Substitutions in a nanobody designed against the UPF0102 protein ENN72_02145

Target sequence, from a Bacillota bacterium: MSSNREIGAHAENKAAEYLKQKGYHILEQNFRTPLGEIDIIAKNKRDIVFCEVKYRKGVKAPSLEMINKDKQKKIIKAAYAYIKKNEHKWKKPYDFRFDALGLSDREVIHIEGAFYEC

Starting nanobody sequence: QVQLQESGGGLVQAGGSLRLSCAASGTSFSPLIMGWYRQAPGKERELVASIVGSLGTLYADSVKGRFTISRDNAKNTVYLQMNSLKPEDTAVYYCAVGLSDLLKDGEIYPYWGQGTQVTVSS

Backbone model:
């Protein structure tokens, strides 16, 4: 049986492959700061996307309402740290957004723009 | 300590344009994030646009393609160019600022302006 860490890494790899299939280029996985962490950072032509990945064993993908306000704030702070650290490498402006991906053994649910600082 | 001065609001006919400005003073560092929020009567305050660093932007879906956020780091000033204005854009618009030193603890936007009224007549 796989450990919870091995299951989490497997789910994140599945999420990354899903995003690649949708035309995203993966920039980073498991970006961590003292303020928070981001599971996957990806881009397309117009956007940099900060993704939270949730996995649930079985048929149905997990509820994405499980990203509570405290978790959202930590993801947002980590994203801003990423932008500050990396924008010098960019040739043009990017819009950014926060997505959620829910995966099971059979489903992928992708919510674009799942949250932002309000 | 940080003071925000907003300008550029007013009355405009639908389809028109306005440019909002907000200057941040009282800091020796360029703010990490600057943004615009709005609040219409009887509604919750909502994000309009934000800019992180120089190149990272976020827009609410309702304004994407019509509004453009930008900043002048030499003046610590954020701008919101509002084109193709609709009556639904009528609100008080607030400037908000976050500094990099404050992101470790507390709010992302600890500093807010007093607001400027934008009214779009039909």
């Amino acid at each position: 049986m796989s450990s919870n860490r091995e299951i989490g890494a497997h789910a994140e790899n599945k999420a990354a492959e899903y995003l690649k299939q949708k035309g995203y280029h993966i920039l980073e996985q498991n970006f961590r700061t003292p303020l928070g962490e981001i599971d996957i950072i990806a881009k397309n032509k117009r956007d940099i996307v900060f993704c939270e990945v949730k996995y649930r064993k079985g048929v149905k993908a997990p509820s994405l309402e499980m990203i509570n306000k405290d978790k959202q704030k930590k993801i947002i702070k980590a994203a801003y740290a990423y932008i500050k650290k990396n924008e010098h490498k960019w040739k043009k402006p990017y819009d950014f957004r926060f997505d959620a991906l829910g995966l099971s053994d059979r489903e992928v649910i992708h919510i674009e723009g799942a949250f932002y600082e309000c | 300590q940080v003071q925000l001065q907003e300008s550029g609001g007013g009355l405009v006919q639908a389809g028109g344009s306005l440019r909002l400005s907000c200057a941040a003073s009282g800091t020796s560092f360029s703010p990490l994030i600057m943004g615009w929020y709005r609040q219409a009567p009887g509604k919750e305050r909502e994000l309009v646009a934000s800019i992180v660093g120089s190149l990272g932007t976020l827009y609410a879906d309702s304004v994407k393609g019509r509004f453009t956020i930008s900043r002048d780091n030499a003046k610590n000033t954020v701008y919101l160019q509002m084109n193709s204005l609709k009556p639904e854009d009528t609100a008080v618009y607030y400037c908000a600022v976050g500094l990099s030193d404050l992101l470790k603890d507390g709010e992302i936007y600890p500093y807010w302006g007093q607001g400027t009224q934008v009214t779009v007549s039909s």

The site on the target comprised a helical face including Tyr80, Ile83, Lys84 and Glu87, a strand from Tyr94 to Phe96, and loop residues including Trp90, Pro93 and Tyr116. The nanobody, numbered sequentially along its chain, laid its CDR2 loop against the strand and the helix, with further contacts from CDR1, CDR3 and the framework. All structures and binding outcomes described here were computed, not measured. Each candidate carried one substitution in the nanobody and was compared with the baseline, the best design up to that point.

The first candidate, S54L in CDR2, made the modelled interface deteriorate sharply. Ser54 had formed a hydrogen bond to the target's Glu87 through its backbone, whereas the leucine variant could not be placed on the target reliably. Leucine has the same backbone groups, so that contact did not explain the loss.

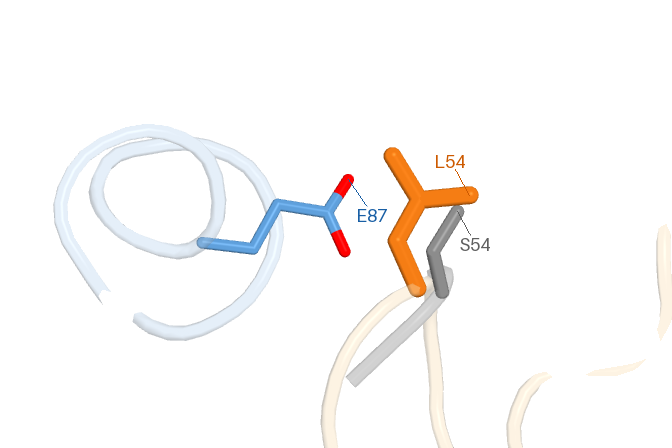
S54L near the target's Glu87, with the old side chain in gray, the new one in orange and target residues in blue. These views use one predicted model apiece and draw its polar contacts as dashes; the text follows the consensus of the predictions, so the two can differ.

With L55Y, also in CDR2, the modelled interface was essentially unchanged, and leucine was retained. Tyrosine preserved the packing against the target's Trp90 and Pro93 and the backbone pairing with Tyr94. It gained contact with Lys92 but gave up a backbone hydrogen bond to Glu87, changes that may have offset each other.

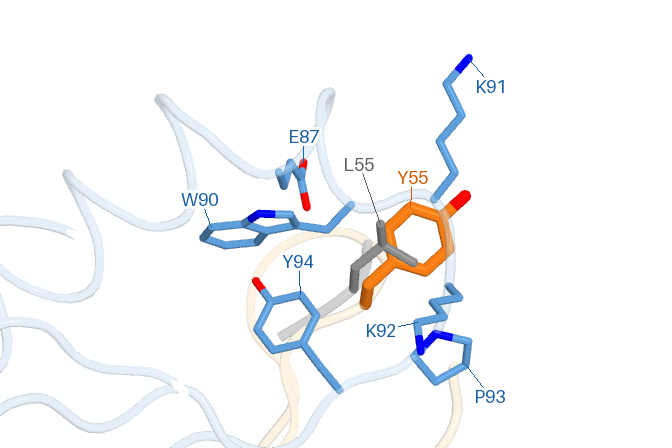
L55Y among the target's Glu87, Trp90, Lys92, Pro93 and Tyr94.

The CDR2 substitution L58F improved the modelled interface and became the baseline. Both side chains rested against the target's Phe96 and Tyr116, although the nanobody's framework residue Leu47 lost its contact with Tyr116. A flat, nonpolar ring probably fitted these aromatic neighbours more closely than leucine had.

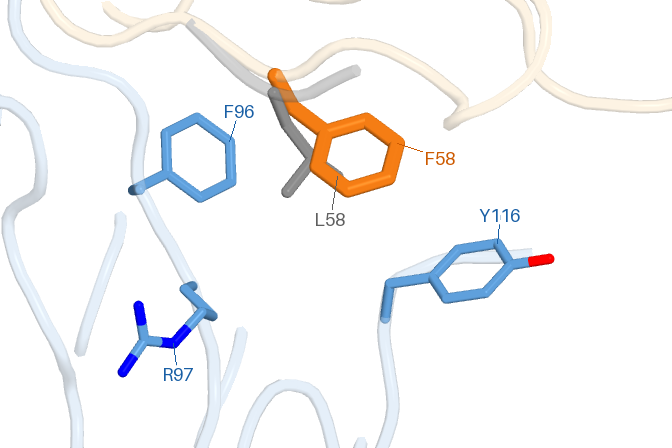
L58F beside the target's Phe96 and Tyr116.

The modelled interface deteriorated with V52I in CDR2. Like valine, isoleucine lay against the target's Tyr80, Ile83 and Phe96, so the extra carbon reached no new partner. This hydrophobic patch may already have been well filled by valine, which was kept.

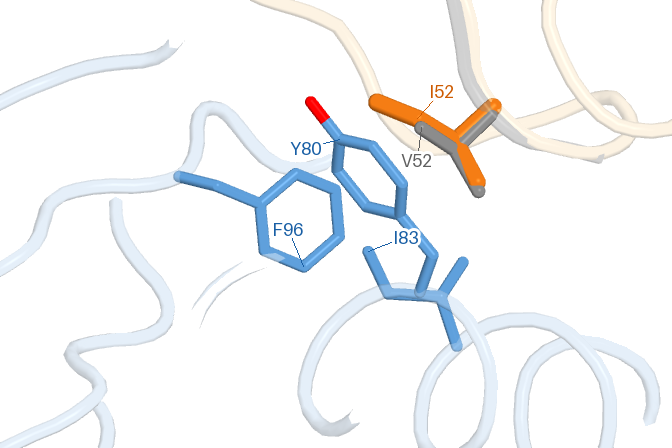
V52I against the target's Tyr80, Ile83 and Phe96.

K104V, in CDR3, made no appreciable difference to the modelled interface and was not adopted. Lys104 had only grazed the target's Leu35 and Lys77, and valine made no persistent contact, suggesting that the lysine and its charge contributed little.

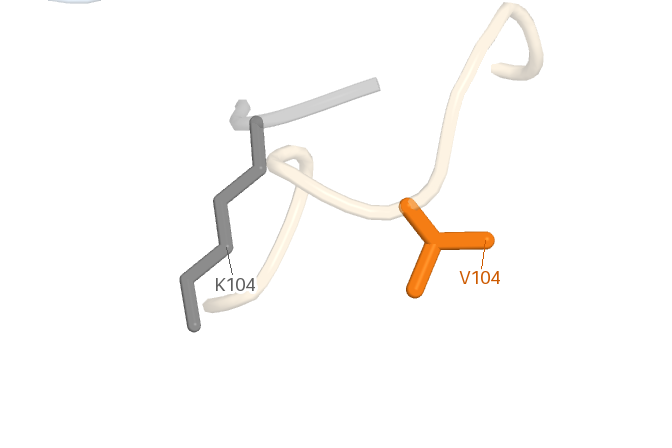
K104V, with the previous nanobody laid onto the new pose and no target residue near enough to be drawn.

G56Y in CDR2 caused a large deterioration of the modelled interface. Gly56 had sat just within reach of the target's Ile83, Glu87, Trp90, Tyr94 and Phe96, and with tyrosine there the complex had no dependable predicted arrangement. The enclosed space was probably too small for an aromatic ring.

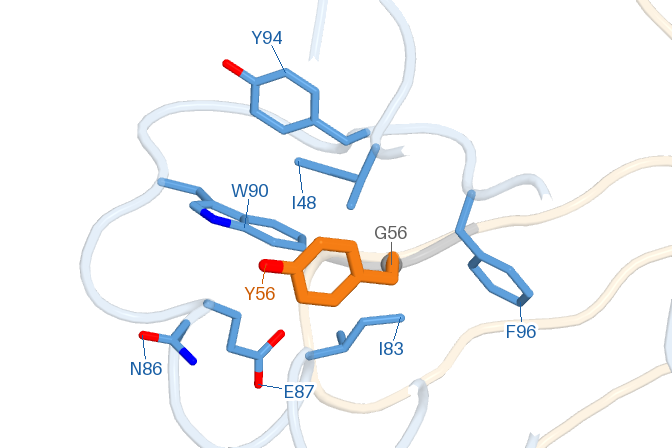
G56Y laid onto the earlier pose, surrounded by the target's Ile83, Glu87, Trp90, Tyr94 and Phe96.

The modelled interface also deteriorated severely with F58Y. Phe58 had packed against the target's Phe96 and Tyr116, but adding a hydroxyl left the nanobody's position uncertain. Since leucine and phenylalanine were both accommodated, the hydroxyl may have lacked room or been buried without a hydrogen-bonding partner.

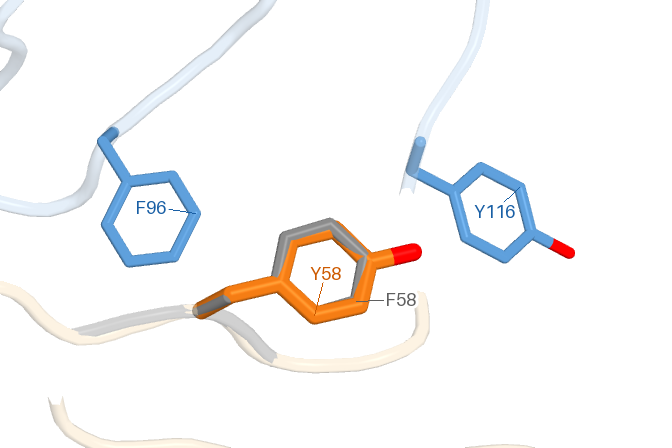
F58Y laid onto the earlier pose, next to the target's Phe96 and Tyr116.

For V52P, the deterioration of the modelled interface was again large. Valine's contacts with the target's Tyr80, Ile83 and Phe96 gave way to a complex that could not be predicted with confidence. Proline restricts the backbone and lacks an amide hydrogen, so it may have distorted CDR2. Together with the isoleucine result, this suggested a position sensitive to exact shape.

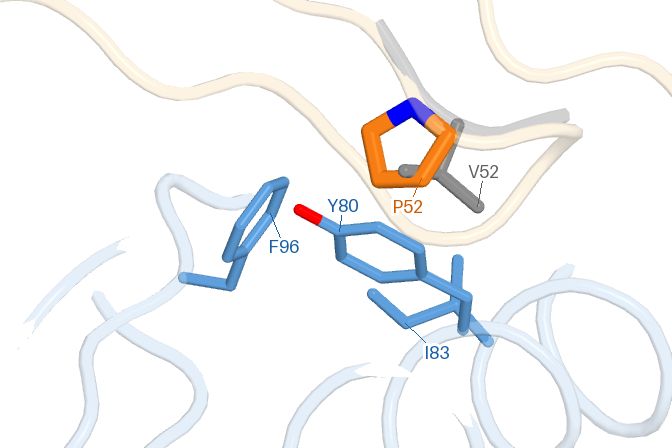
V52P laid onto the earlier pose, facing the target's Tyr80, Ile83 and Phe96.

L55I made the modelled interface deteriorate, and the baseline stood. Isoleucine still touched the target's Trp90 and Pro93 and paired with the Tyr94 backbone. However, it lost the contact that leucine made with Lys92 in this baseline, and it packed against Glu87 in place of the backbone hydrogen bond. Tyrosine had lost that bond without penalty, so isoleucine's branching close to the backbone may have been the difficulty.

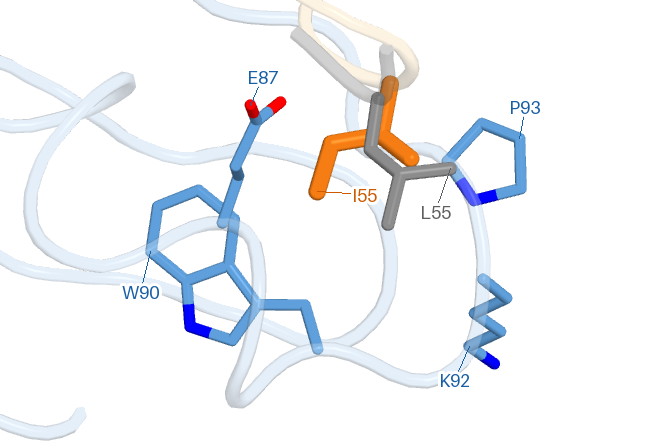
L55I beside the target's Glu87, Trp90, Lys92 and Pro93.

S54L was tried again, now alongside Phe58, and the modelled interface deteriorated sharply as before. The serine design had its backbone hydrogen bond to the target's Glu87, while the leucine variant had no reliable placement. The repeat showed that the result was not peculiar to the starting design.

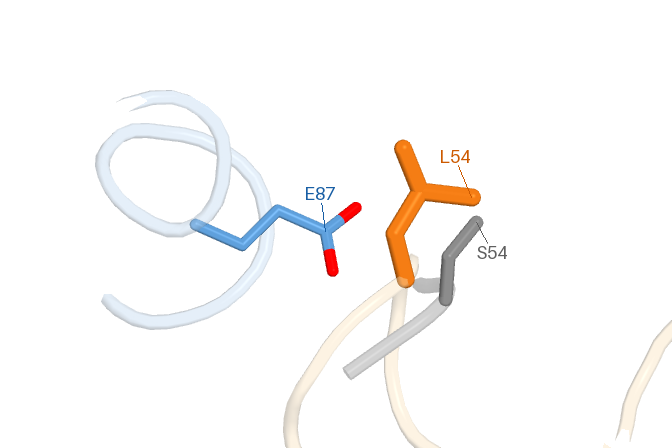
S54L laid onto the earlier pose, near the target's Glu87.

With G56A, the modelled interface improved, and this candidate replaced the baseline. Where glycine had merely brushed the target, alanine packed against Ile83, Trp90 and Phe96, although the nanobody's Leu55 lost its contact with Lys92. The methyl group appeared to fill a small hydrophobic cavity that could not hold tyrosine.

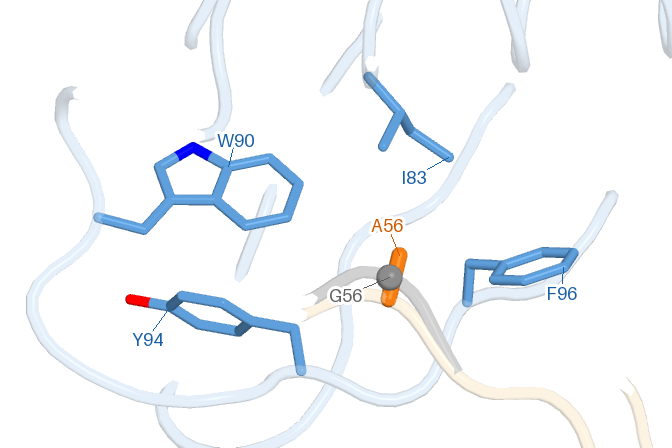
G56A among the target's Ile83, Trp90, Tyr94 and Phe96.

A large deterioration of the modelled interface followed S100R in CDR3. Ser100 had lain at the edge of contact with the target's Lys84, and the arginine variant yielded no trustworthy structure of the complex. A long, positively charged side chain near that lysine could have brought both crowding and repulsion.

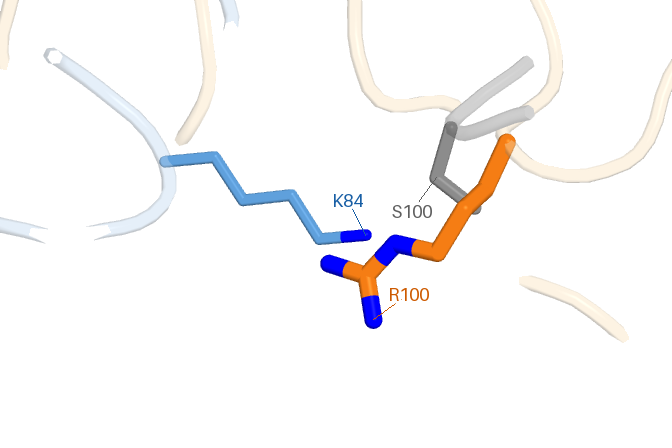
S100R laid onto the earlier pose, near the target's Lys84.

T57R in CDR2 improved the modelled interface and was carried forward, joining Phe58 and Ala56 in the baseline. Threonine had hydrogen-bonded to the target's Asp95 and to the backbone of Tyr94. Arginine replaced these interactions with a salt bridge to Asp95 and packing against Pro93, while the backbone-to-backbone bonds with Tyr94 and Phe96 persisted. The gain plausibly came from matching the aspartate's negative charge without disturbing the pairing along the strand.

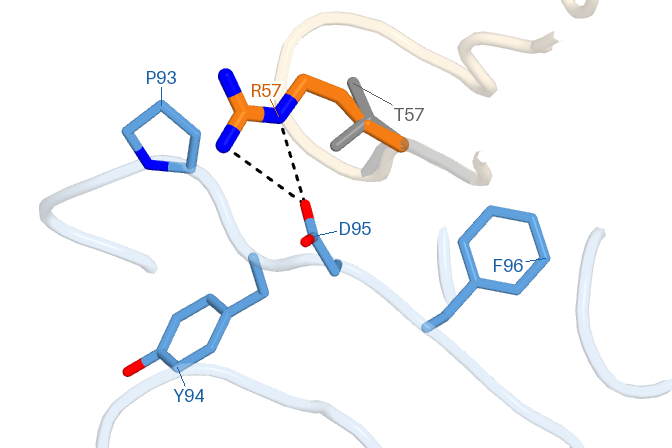
T57R along the target's Pro93, Tyr94, Asp95 and Phe96.

S54Y left the modelled interface about the same, and serine was retained. Tyrosine kept the backbone hydrogen bond to the target's Glu87 and added no contact. Bulk alone was therefore an unlikely explanation for the leucine results, although the baseline had changed in the meantime, and the contacts did not reveal why the two residues differed.

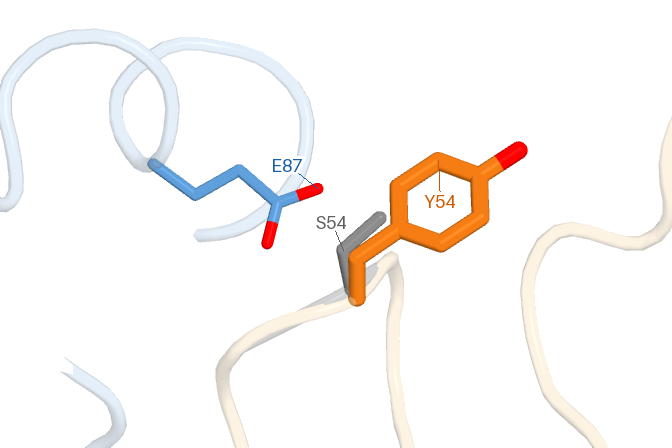
S54Y near the target's Glu87.

The modelled interface held steady with D105S in CDR3, which was not kept. Aspartate and serine each made only marginal contact with the target's Lys77, so the negative charge had apparently offered little attraction.

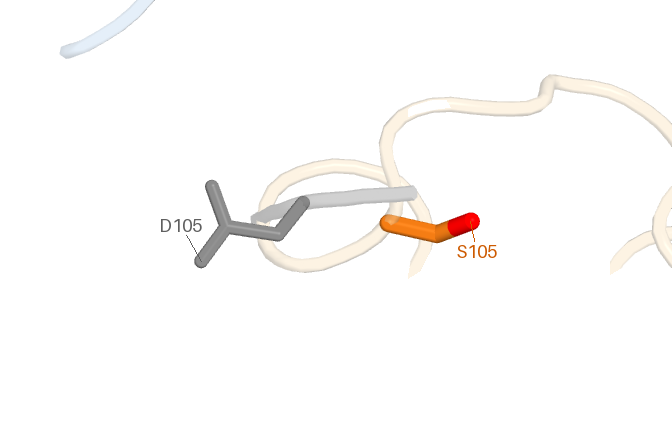
D105S, with no target residue near enough to be drawn.

K104W had no clear effect on the modelled interface, and the baseline remained. Tryptophan only skimmed the target's Leu35, as lysine did. As with valine, a more hydrophobic side chain seemed to find little to engage at this peripheral position.

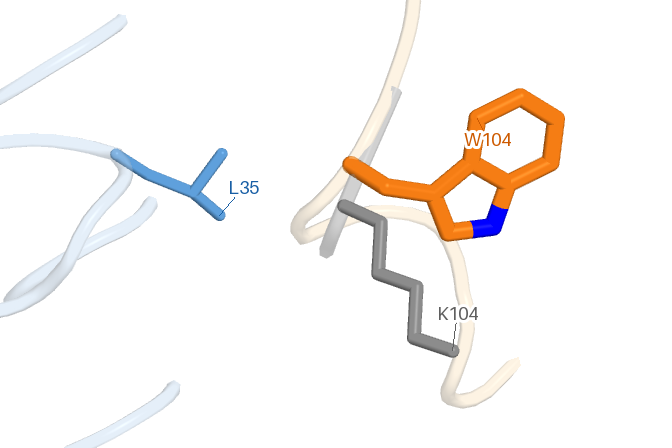
K104W near the target's Leu35.

The best design overall combined G56A, T57R and L58F, adjacent substitutions in CDR2 that had each helped when introduced. Its modelled interface was greatly improved over that of the starting nanobody and was predicted with confidence.

Final nanobody sequence: QVQLQESGGGLVQAGGSLRLSCAASGTSFSPLIMGWYRQAPGKERELVASIVGSLARFYADSVKGRFTISRDNAKNTVYLQMNSLKPEDTAVYYCAVGLSDLLKDGEIYPYWGQGTQVTVSS

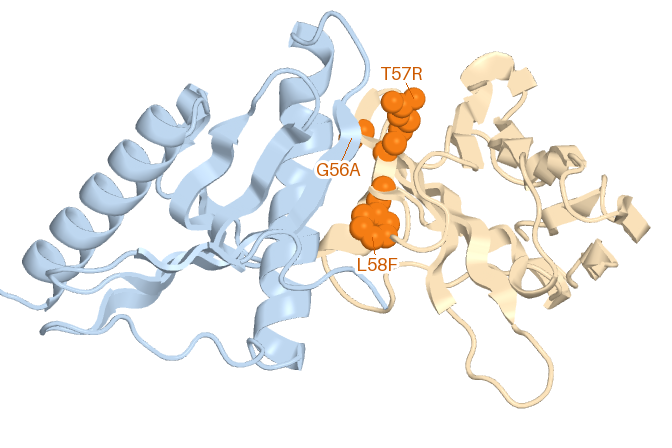
The final complex, with the target in pale blue, the nanobody in pale orange and the side chains changed by G56A, T57R and L58F as orange spheres.

For this target, the predictions favored a CDR2 that paired its backbone with the strand at Tyr94 and Phe96 and fitted closely sized side chains to the surrounding surface. They favored valine at nanobody position 52 against the target's Tyr80, Ile83 and Phe96, and alanine at 56 in the cavity lined by Ile83, Trp90 and Phe96. Arginine suited position 57, opposite the target's Asp95, and phenylalanine suited 58, against Phe96 and Tyr116. Position 55 accepted leucine or tyrosine over the target's Trp90 and Pro93, and 54 accepted serine or tyrosine, with its backbone bonded to Glu87.

The predictions disfavored isoleucine or proline at nanobody position 52, leucine at 54, isoleucine at 55, tyrosine at 56 or 58, and arginine at 100 near the target's Lys84. The substitutions tried at 104 and 105 made little difference. Overall, the computed gains came from snug nonpolar packing and a complementary charge along the target's strand, where even one extra carbon or hydroxyl in the wrong place was costly.